The target is an acylphosphatase from Polyporales.

Target sequence: MSYRAFKFIVSGRVQDVNYRAFAKGIAHDAGVVGWIANDTTGQVVGEAQGSEGALDRFKKALHTGPKHARVKGVDLSNERILYGLEYDVFEVRRVRSD

Starting binder: GYEADDRSPNIKEAEVDDDGRLRITYRDSDGNVQVIELQVTDDSVSVLYSSSSLPAVVYRWKDDDGDIYIFVFVYDDFLAVVLEKR

Predicted structure:
Amino acid sequence: MSYRAFKFIVSGRVQDVNYRAFAKGIAHDAGVVGWIANDTTGQVVGEAQGSEGALDRFKKALHTGPKHARVKGVDLSNERILYGLEYDVFEVRRVRSD
Amino acid sequence: GYEADDRSPNIKEAEVDDDGRLRITYRDSDGNVQVIELQVTDDSVSVLYSSSSLPAVVYRWKDDDGDIYIFVFVYDDFLAVVLEKR
């Protein structure tokens, strides 16, 4: 049995619109693990891991966004097969960490 | 109560009643009109009826304002609806 993984960058009006909380909620229900954060350029970035079907559904959620978001694009990178998940949950990360 | 606001282009009509029954009429990828009915509560969602024989997966998320996001996947067809509190 294997999983998939990808990194993602979401562009558009996507910060300060509850995007990260939305993505976390959908990831939890879909069985997707990883993380999501705002970057300093106004984008949302992260990594998602899970079954192929769960990731396909998560990708569609990323393109939709919550109601106040205006998603211009979702760019995927580092797509790969995993033989074990590298995260336990899907979490929101802070831009600055102590 | 809630008011249904569709968020995907394939939805023809989305209506929710006072009991939390959400009825979505949509055009599937073959061009056929289909209906799916869901029971939505504060903490759950389930399928009551679907005209399609294909399997359905439903996700629910409630934001801090009390709006409920419903994402439905009927095989390859994707439906998105927001239930906004009135």
């Amino acid at each position: 049995m294997s999983y998939r993984a990808f990194k993602f960058i979401v562009s558009g009006r996507v910060q300060d619109v509850n995007y990260r909380a939305f993505a976390k909620g959908i990831a939890h229900d879909a069985g997707v693990v990883g993380w999501i954060a705002n970057d300093t350029t106004g984008q949302v970035v992260g990594e998602a891991q899970g079954s192929e079907g769960a990731l396909d559904r998560f990708k569609k959620a990323l393109h939709t966004g919550p109601k106040h978001a205006r998603v211009k694009g979702v760019d995927l990178s580092n797509e790969r097969i995993l033989y074990g998940l590298e995260y336990d949950v899907f979490e929101v990360r802070r831009v600055r960490s102590d | 109560g809630y008011e249904a606001d569709d968020r995907s282009p394939n939805i023809k009509e989305a209506e929710v009643d006072d009991d939390g029954r959400l009825r979505i009429t949509y055009r599937d990828s073959d061009g056929n009109v289909q209906v799916i009915e869901l029971q939505v509560t504060d903490d759950s969602v389930s399928v009551l009826y679907s005209s399609s024989s294909l399997p359905a997966v439903v996700y629910r998320w409630k934001d801090d304002d009390g709006d409920i996001y419903i994402f439905v996947f009927v095989y390859d067809d994707f439906l998105a609806v927001v239930l906004e509190k009135r």

Every structure and outcome here reflects a computer model's prediction of the interface, not a measurement.

## Mutant 1: position 60

With histidine in place of the binder's Arg60, on strand 6, predicted binding was reduced. Neither this mutant nor the starting binder could be placed reliably on the target, so no contact explained the drop. The starting binder remained the working design.

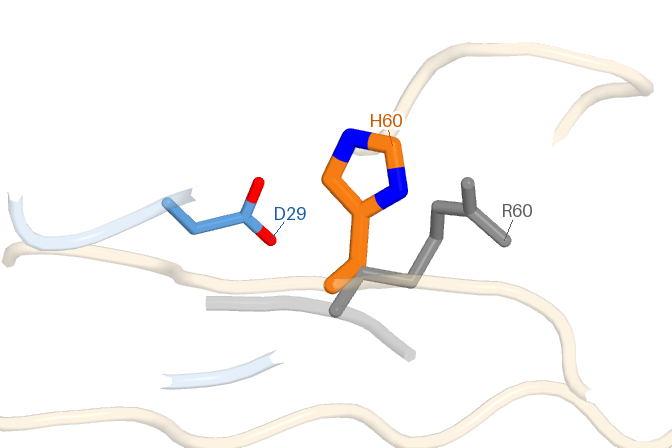
Histidine in place of Arg60, with target Asp29 (old side chain gray, new one orange, target residues blue). Dashes in these pictures mark polar contacts in a single prediction; the description keeps to bonds found in a majority of the models.

## Mutant 2: positions 7 and 60

Aspartate in place of Arg7 and tyrosine in place of Arg60 together scored below the working design. The binder lost positive charge from a loop and from strand 6, but its docking stayed too uncertain to show whether that mattered.

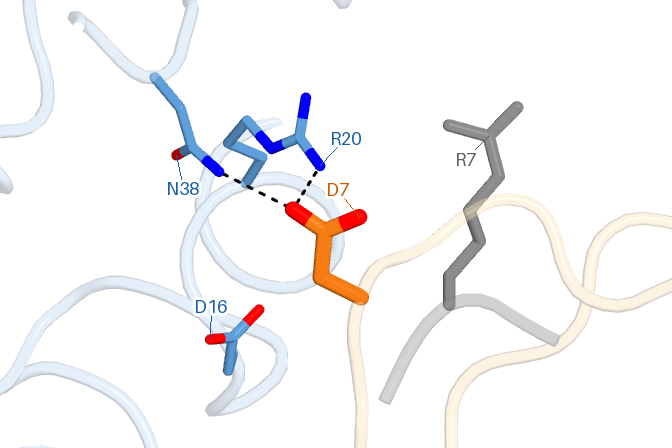
Aspartate in place of Arg7, with target Asp16, Arg20 and Asn38 and the old binder overlaid on the new pose.

## Mutant 3: positions 60 and 71

Asparagine in place of Arg60, paired with valine in place of Phe71, was predicted to weaken binding. Losing an aromatic ring from the binder's strand 7 may have cost packing surface, though there was no dependable complex to check this against.

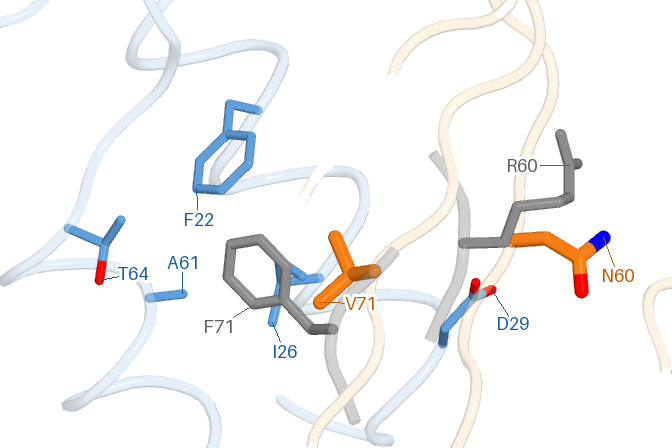
Asparagine in place of Arg60 and valine in place of Phe71, with target Phe22, Ile26, Asp29, Ala61 and Thr64.

## Mutant 4: positions 69 and 71

Putting aspartate in place of Tyr69 and proline in place of Phe71 gave weaker predicted binding. The interface remained unresolved. Proline lacks the backbone NH used in sheet pairing, so it may have disturbed the binder's strand 7, which held both mutations.

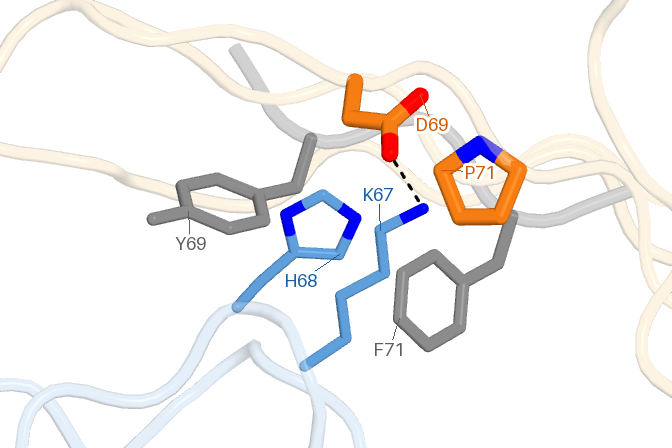
Aspartate in place of Tyr69 and proline in place of Phe71, with target Lys67 and His68 and the old binder overlaid on the new pose.

## Mutant 5: position 67

Proline in place of Asp67 reduced predicted binding. It removed a negative charge and constrained the binder's backbone on strand 7. Without a trustworthy placement, either explanation remained possible.

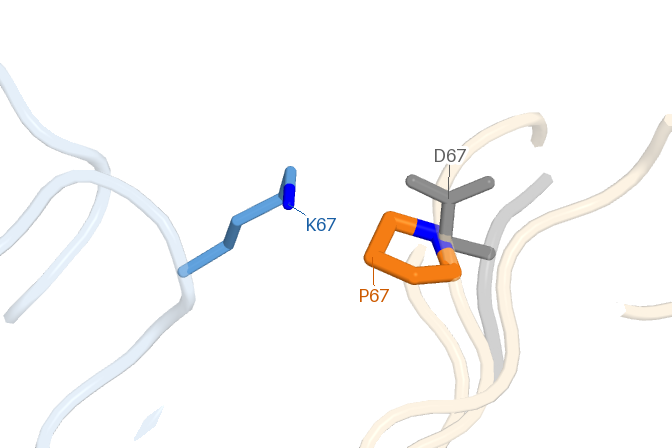
Proline in place of binder Asp67, with target Lys67.

## Mutant 6: position 60

Tyrosine in place of Arg60, this time alone, scored below the working design. Again there were no reliable contacts to interpret, but both ring-bearing replacements at this binder position had fared worse than arginine.

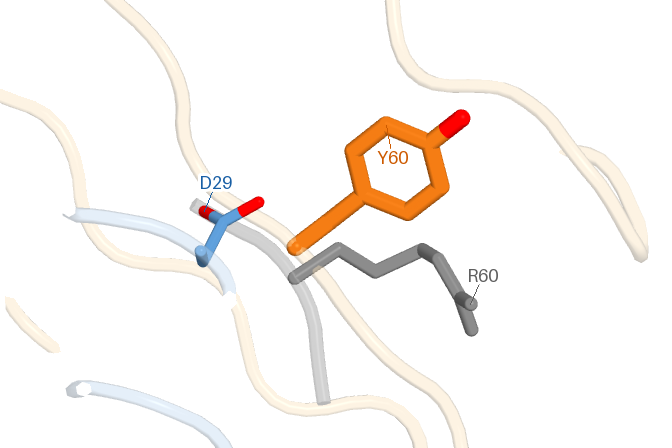
Tyrosine in place of Arg60, with target Asp29.

## Mutant 7: position 59

With glutamate in place of Tyr59, predicted binding was improved. The binder now had a defined placement, with Glu59 on strand 6 resting against the target's helical residues Ala30 and Arg57. Its salt bridge to that arginine plausibly helped anchor the strand. This became the working design.

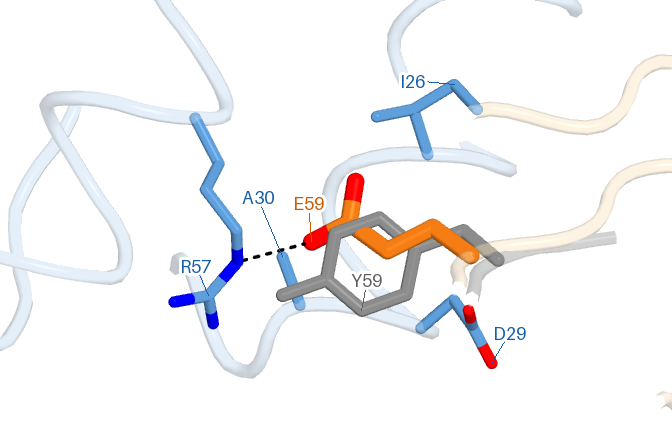
Glutamate in place of Tyr59, with target Ile26, Asp29, Ala30 and Arg57.

## Mutant 8: positions 57 and 78

Aspartate in place of both Val57 and Phe78 made predicted binding much weaker. Binder Val57 had leaned on target Arg57, and Phe78, on strand 8, on target Lys60. The mutant had no settled placement.

Acids might seem natural partners for these basic residues, but arginine and lysine also have hydrocarbon stems. The nonpolar side chains probably covered those better than a short aspartate could.

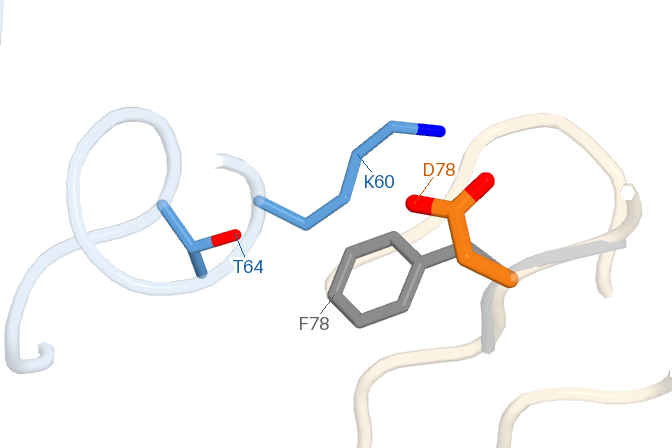
Aspartate in place of Phe78, with target Lys60 and Thr64 and the mutant overlaid on the earlier pose.

## Mutant 9: positions 30 and 59

Asparagine in place of Asp30, with tyrosine in place of Glu59, was predicted to strengthen binding greatly. Both were carried forward. The restored Tyr59 traded the salt bridge for a hydrogen bond to target Arg57, and its broad ring reached target Ile26 and Asp29 as well as Ala30 and Arg57.

Tyrosine could not be the whole story, because the starting binder had it too. The only difference from that sequence was Asn30, at a loop position with no persistent target contact, so the contacts did not explain its benefit.

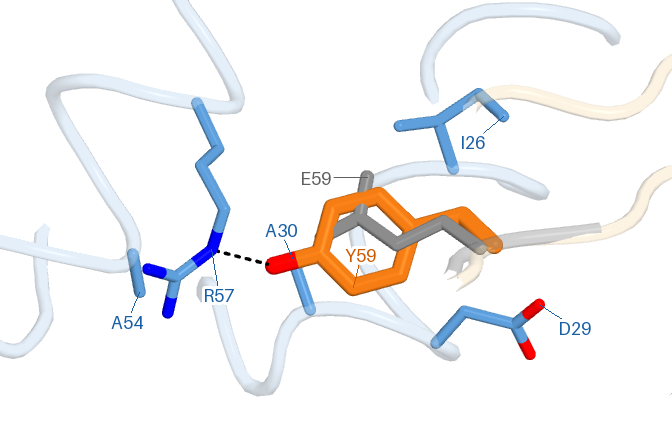
Tyrosine in place of Glu59, with target Ile26, Asp29, Ala30, Ala54 and Arg57.

## Mutant 10: position 69

Glutamine in place of Tyr69 scored far below the working design. From strand 7, the tyrosine had lain against target Phe22, Pro66 and Lys67 and hydrogen-bonded to that lysine's backbone. The mutant no longer docked convincingly, perhaps because this version of the binder needed the ring to span the target's helix and loop.

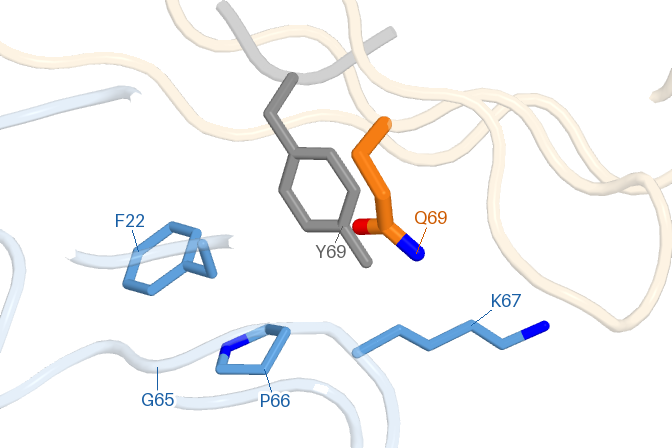
Glutamine in place of Tyr69, with target Phe22, Gly65, Pro66 and Lys67.

## Mutant 11: positions 6 and 69

When proline in place of Asp6 accompanied glutamine in place of Tyr69, predicted binding was stronger, and both joined the working design. Gln69 kept the contacts with target Pro66 and Lys67, including the backbone hydrogen bond, but not with Phe22. Binder Trp61 gained a hydrogen bond to the backbone of target Ala21 and lost touch with target Gly25, while binder Arg7 left target Lys67.

Only Pro6 separated this mutant from the previous one, yet it made no lasting target contact. It may have acted indirectly, by shaping the binder's strand 1.

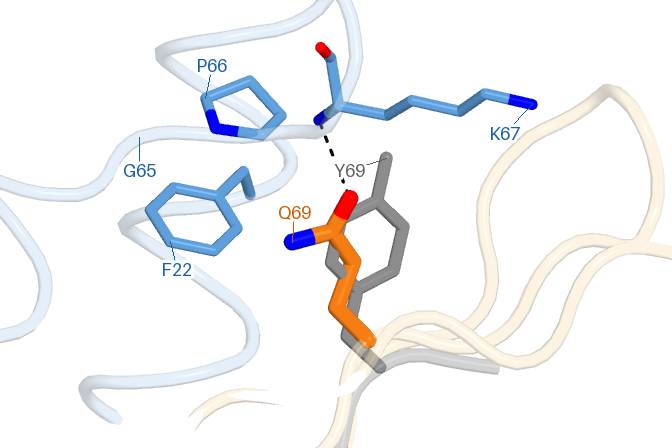
Glutamine in place of Tyr69 in the double mutant, with target Phe22, Gly65, Pro66 and Lys67.

## Mutant 12: position 64

Serine in place of Asp64 sharply reduced predicted binding, and the placement became uncertain. This binder loop residue had only grazed target Asn18, too little to explain such a loss. The aspartate may instead have supported the loop's shape.

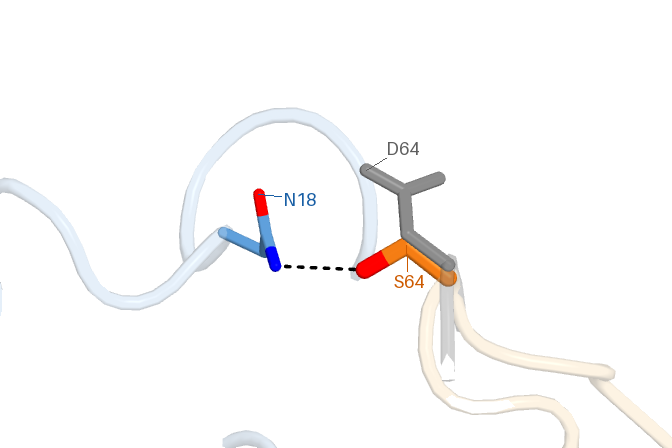
Serine in place of Asp64, with target Asn18.

## Mutant 13: positions 65 and 71

With threonine in place of Asp65 and tyrosine in place of Phe71, predicted binding was far weaker, and no clear complex emerged. Binder Asp65, in a loop, had merely brushed target His68, whereas Phe71 had nestled among target Phe22, Ile26, Ala61 and Thr64. A hydroxyl could be costly in that largely nonpolar patch, though neither mutation was tested alone.

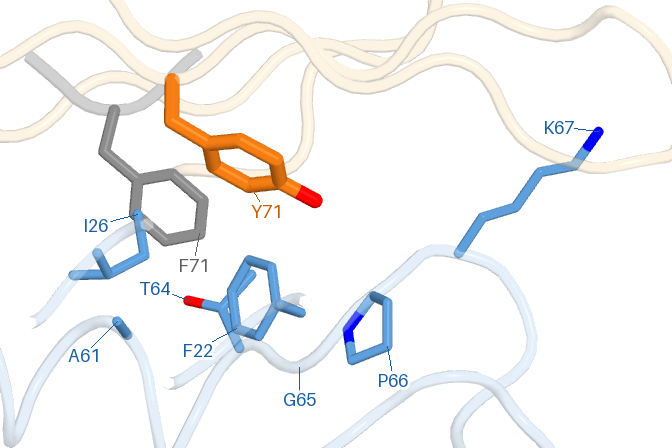
Tyrosine in place of Phe71, with target Phe22, Ile26, Ala61, Thr64, Gly65, Pro66 and Lys67.

## Mutant 14: positions 60 and 78

Glutamate in place of Arg60 plus valine in place of Phe78 scored far below the working design and left the docking in doubt. Binder Arg60 had made a backbone hydrogen bond with target Asp29, and binder Phe78 had covered target Lys60. Glutamate may have repelled the aspartate, valine may have been too short to reach the lysine, or both.

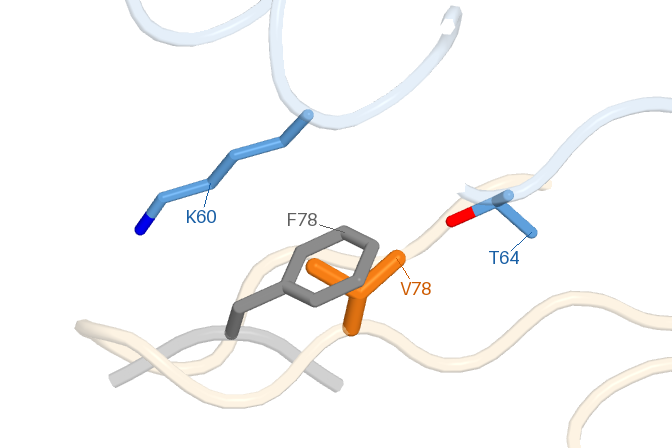
Valine in place of Phe78, with target Lys60 and Thr64.

## Mutant 15: positions 57 and 59

Asparagine in place of Val57 and histidine in place of Tyr59 were together predicted to weaken binding severely. Binder Asn57 still touched target Arg57. His59 kept target Asp29 and Ala30 but lost Ile26 and Arg57, including the hydrogen bond. The smaller ring's shorter reach was a likely cause, although the added polarity of Asn57 could also have contributed.

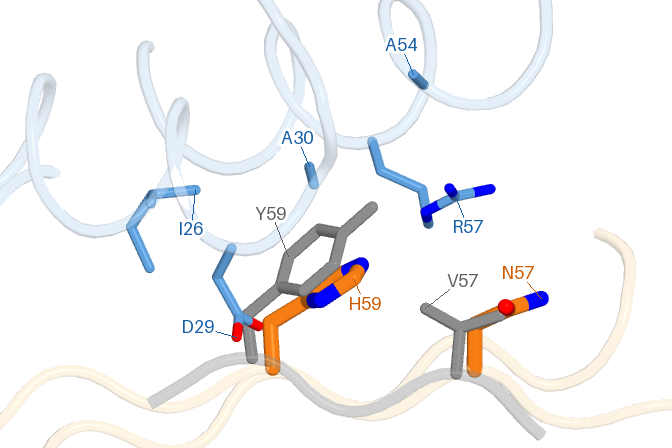
Asparagine in place of Val57 and histidine in place of Tyr59, with target Ile26, Asp29, Ala30, Ala54 and Arg57.

## Mutant 16: positions 8 and 61

Aspartate in place of Ser8, with tyrosine in place of Trp61, greatly reduced predicted binding. Binder loop position 8 had no consistent target contact before or after. On strand 6, Tyr61 still met target Ala21 and Phe22 but lost Asn18 and the hydrogen bond to Ala21's backbone. Tryptophan's larger ring and its NH probably fitted better, though an indirect effect of Asp8 could not be excluded.

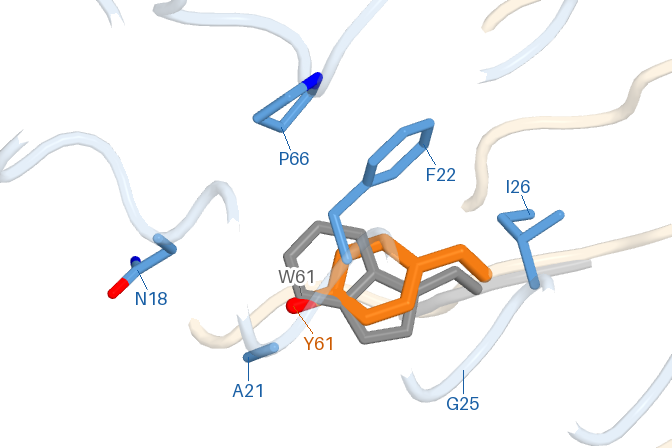
Tyrosine in place of Trp61, with target Asn18, Ala21, Phe22, Gly25, Ile26 and Pro66.

## What the predictions favored

The best design was mutant 11, which scored far above the starting binder. It carried proline in place of Asp6, asparagine in place of Asp30 and glutamine in place of Tyr69.

Final binder: GYEADPRSPNIKEAEVDDDGRLRITYRDSNGNVQVIELQVTDDSVSVLYSSSSLPAVVYRWKDDDGDIQIFVFVYDDFLAVVLEKR

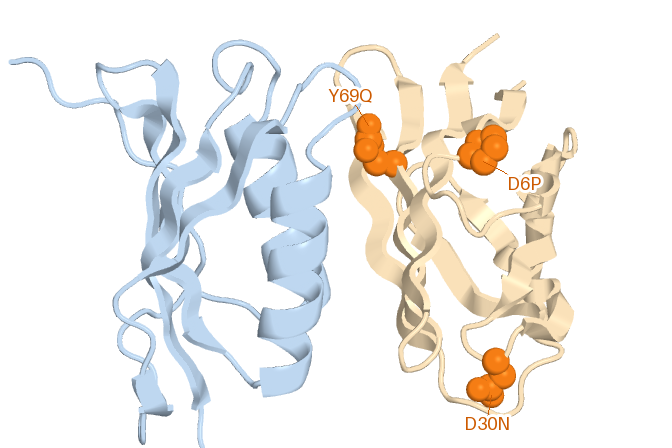
The final complex, with the target pale blue, the binder pale orange and side chains that differ from the start as orange spheres.

The predictions favored an aromatic sheet face laid against the target's helices. Binder Tyr59 and Trp61 combined broad packing with hydrogen bonds to target Arg57 and Ala21, respectively, while binder Phe71 supplied a nonpolar ring beside target Phe22 and Ile26. The binder's hydrophobic Val57, Phe73 and Phe78 covered target Arg57 and Lys60.

Polar contacts completed the interface. Target Lys67 formed salt bridges with binder Asp67 and Glu84, and its backbone hydrogen-bonded to binder Gln69, a residue favored only alongside Pro6. Binder Arg60, beside target Asp29, was best retained, as were the binder's loop residues Asn30 and Asp64 despite little or no contact.

The predictions argued against proline in strand 7 and, on evidence from paired mutations, against smaller rings at binder positions 59 and 61, polar replacements at 57, and smaller or more polar side chains at 71 and 78.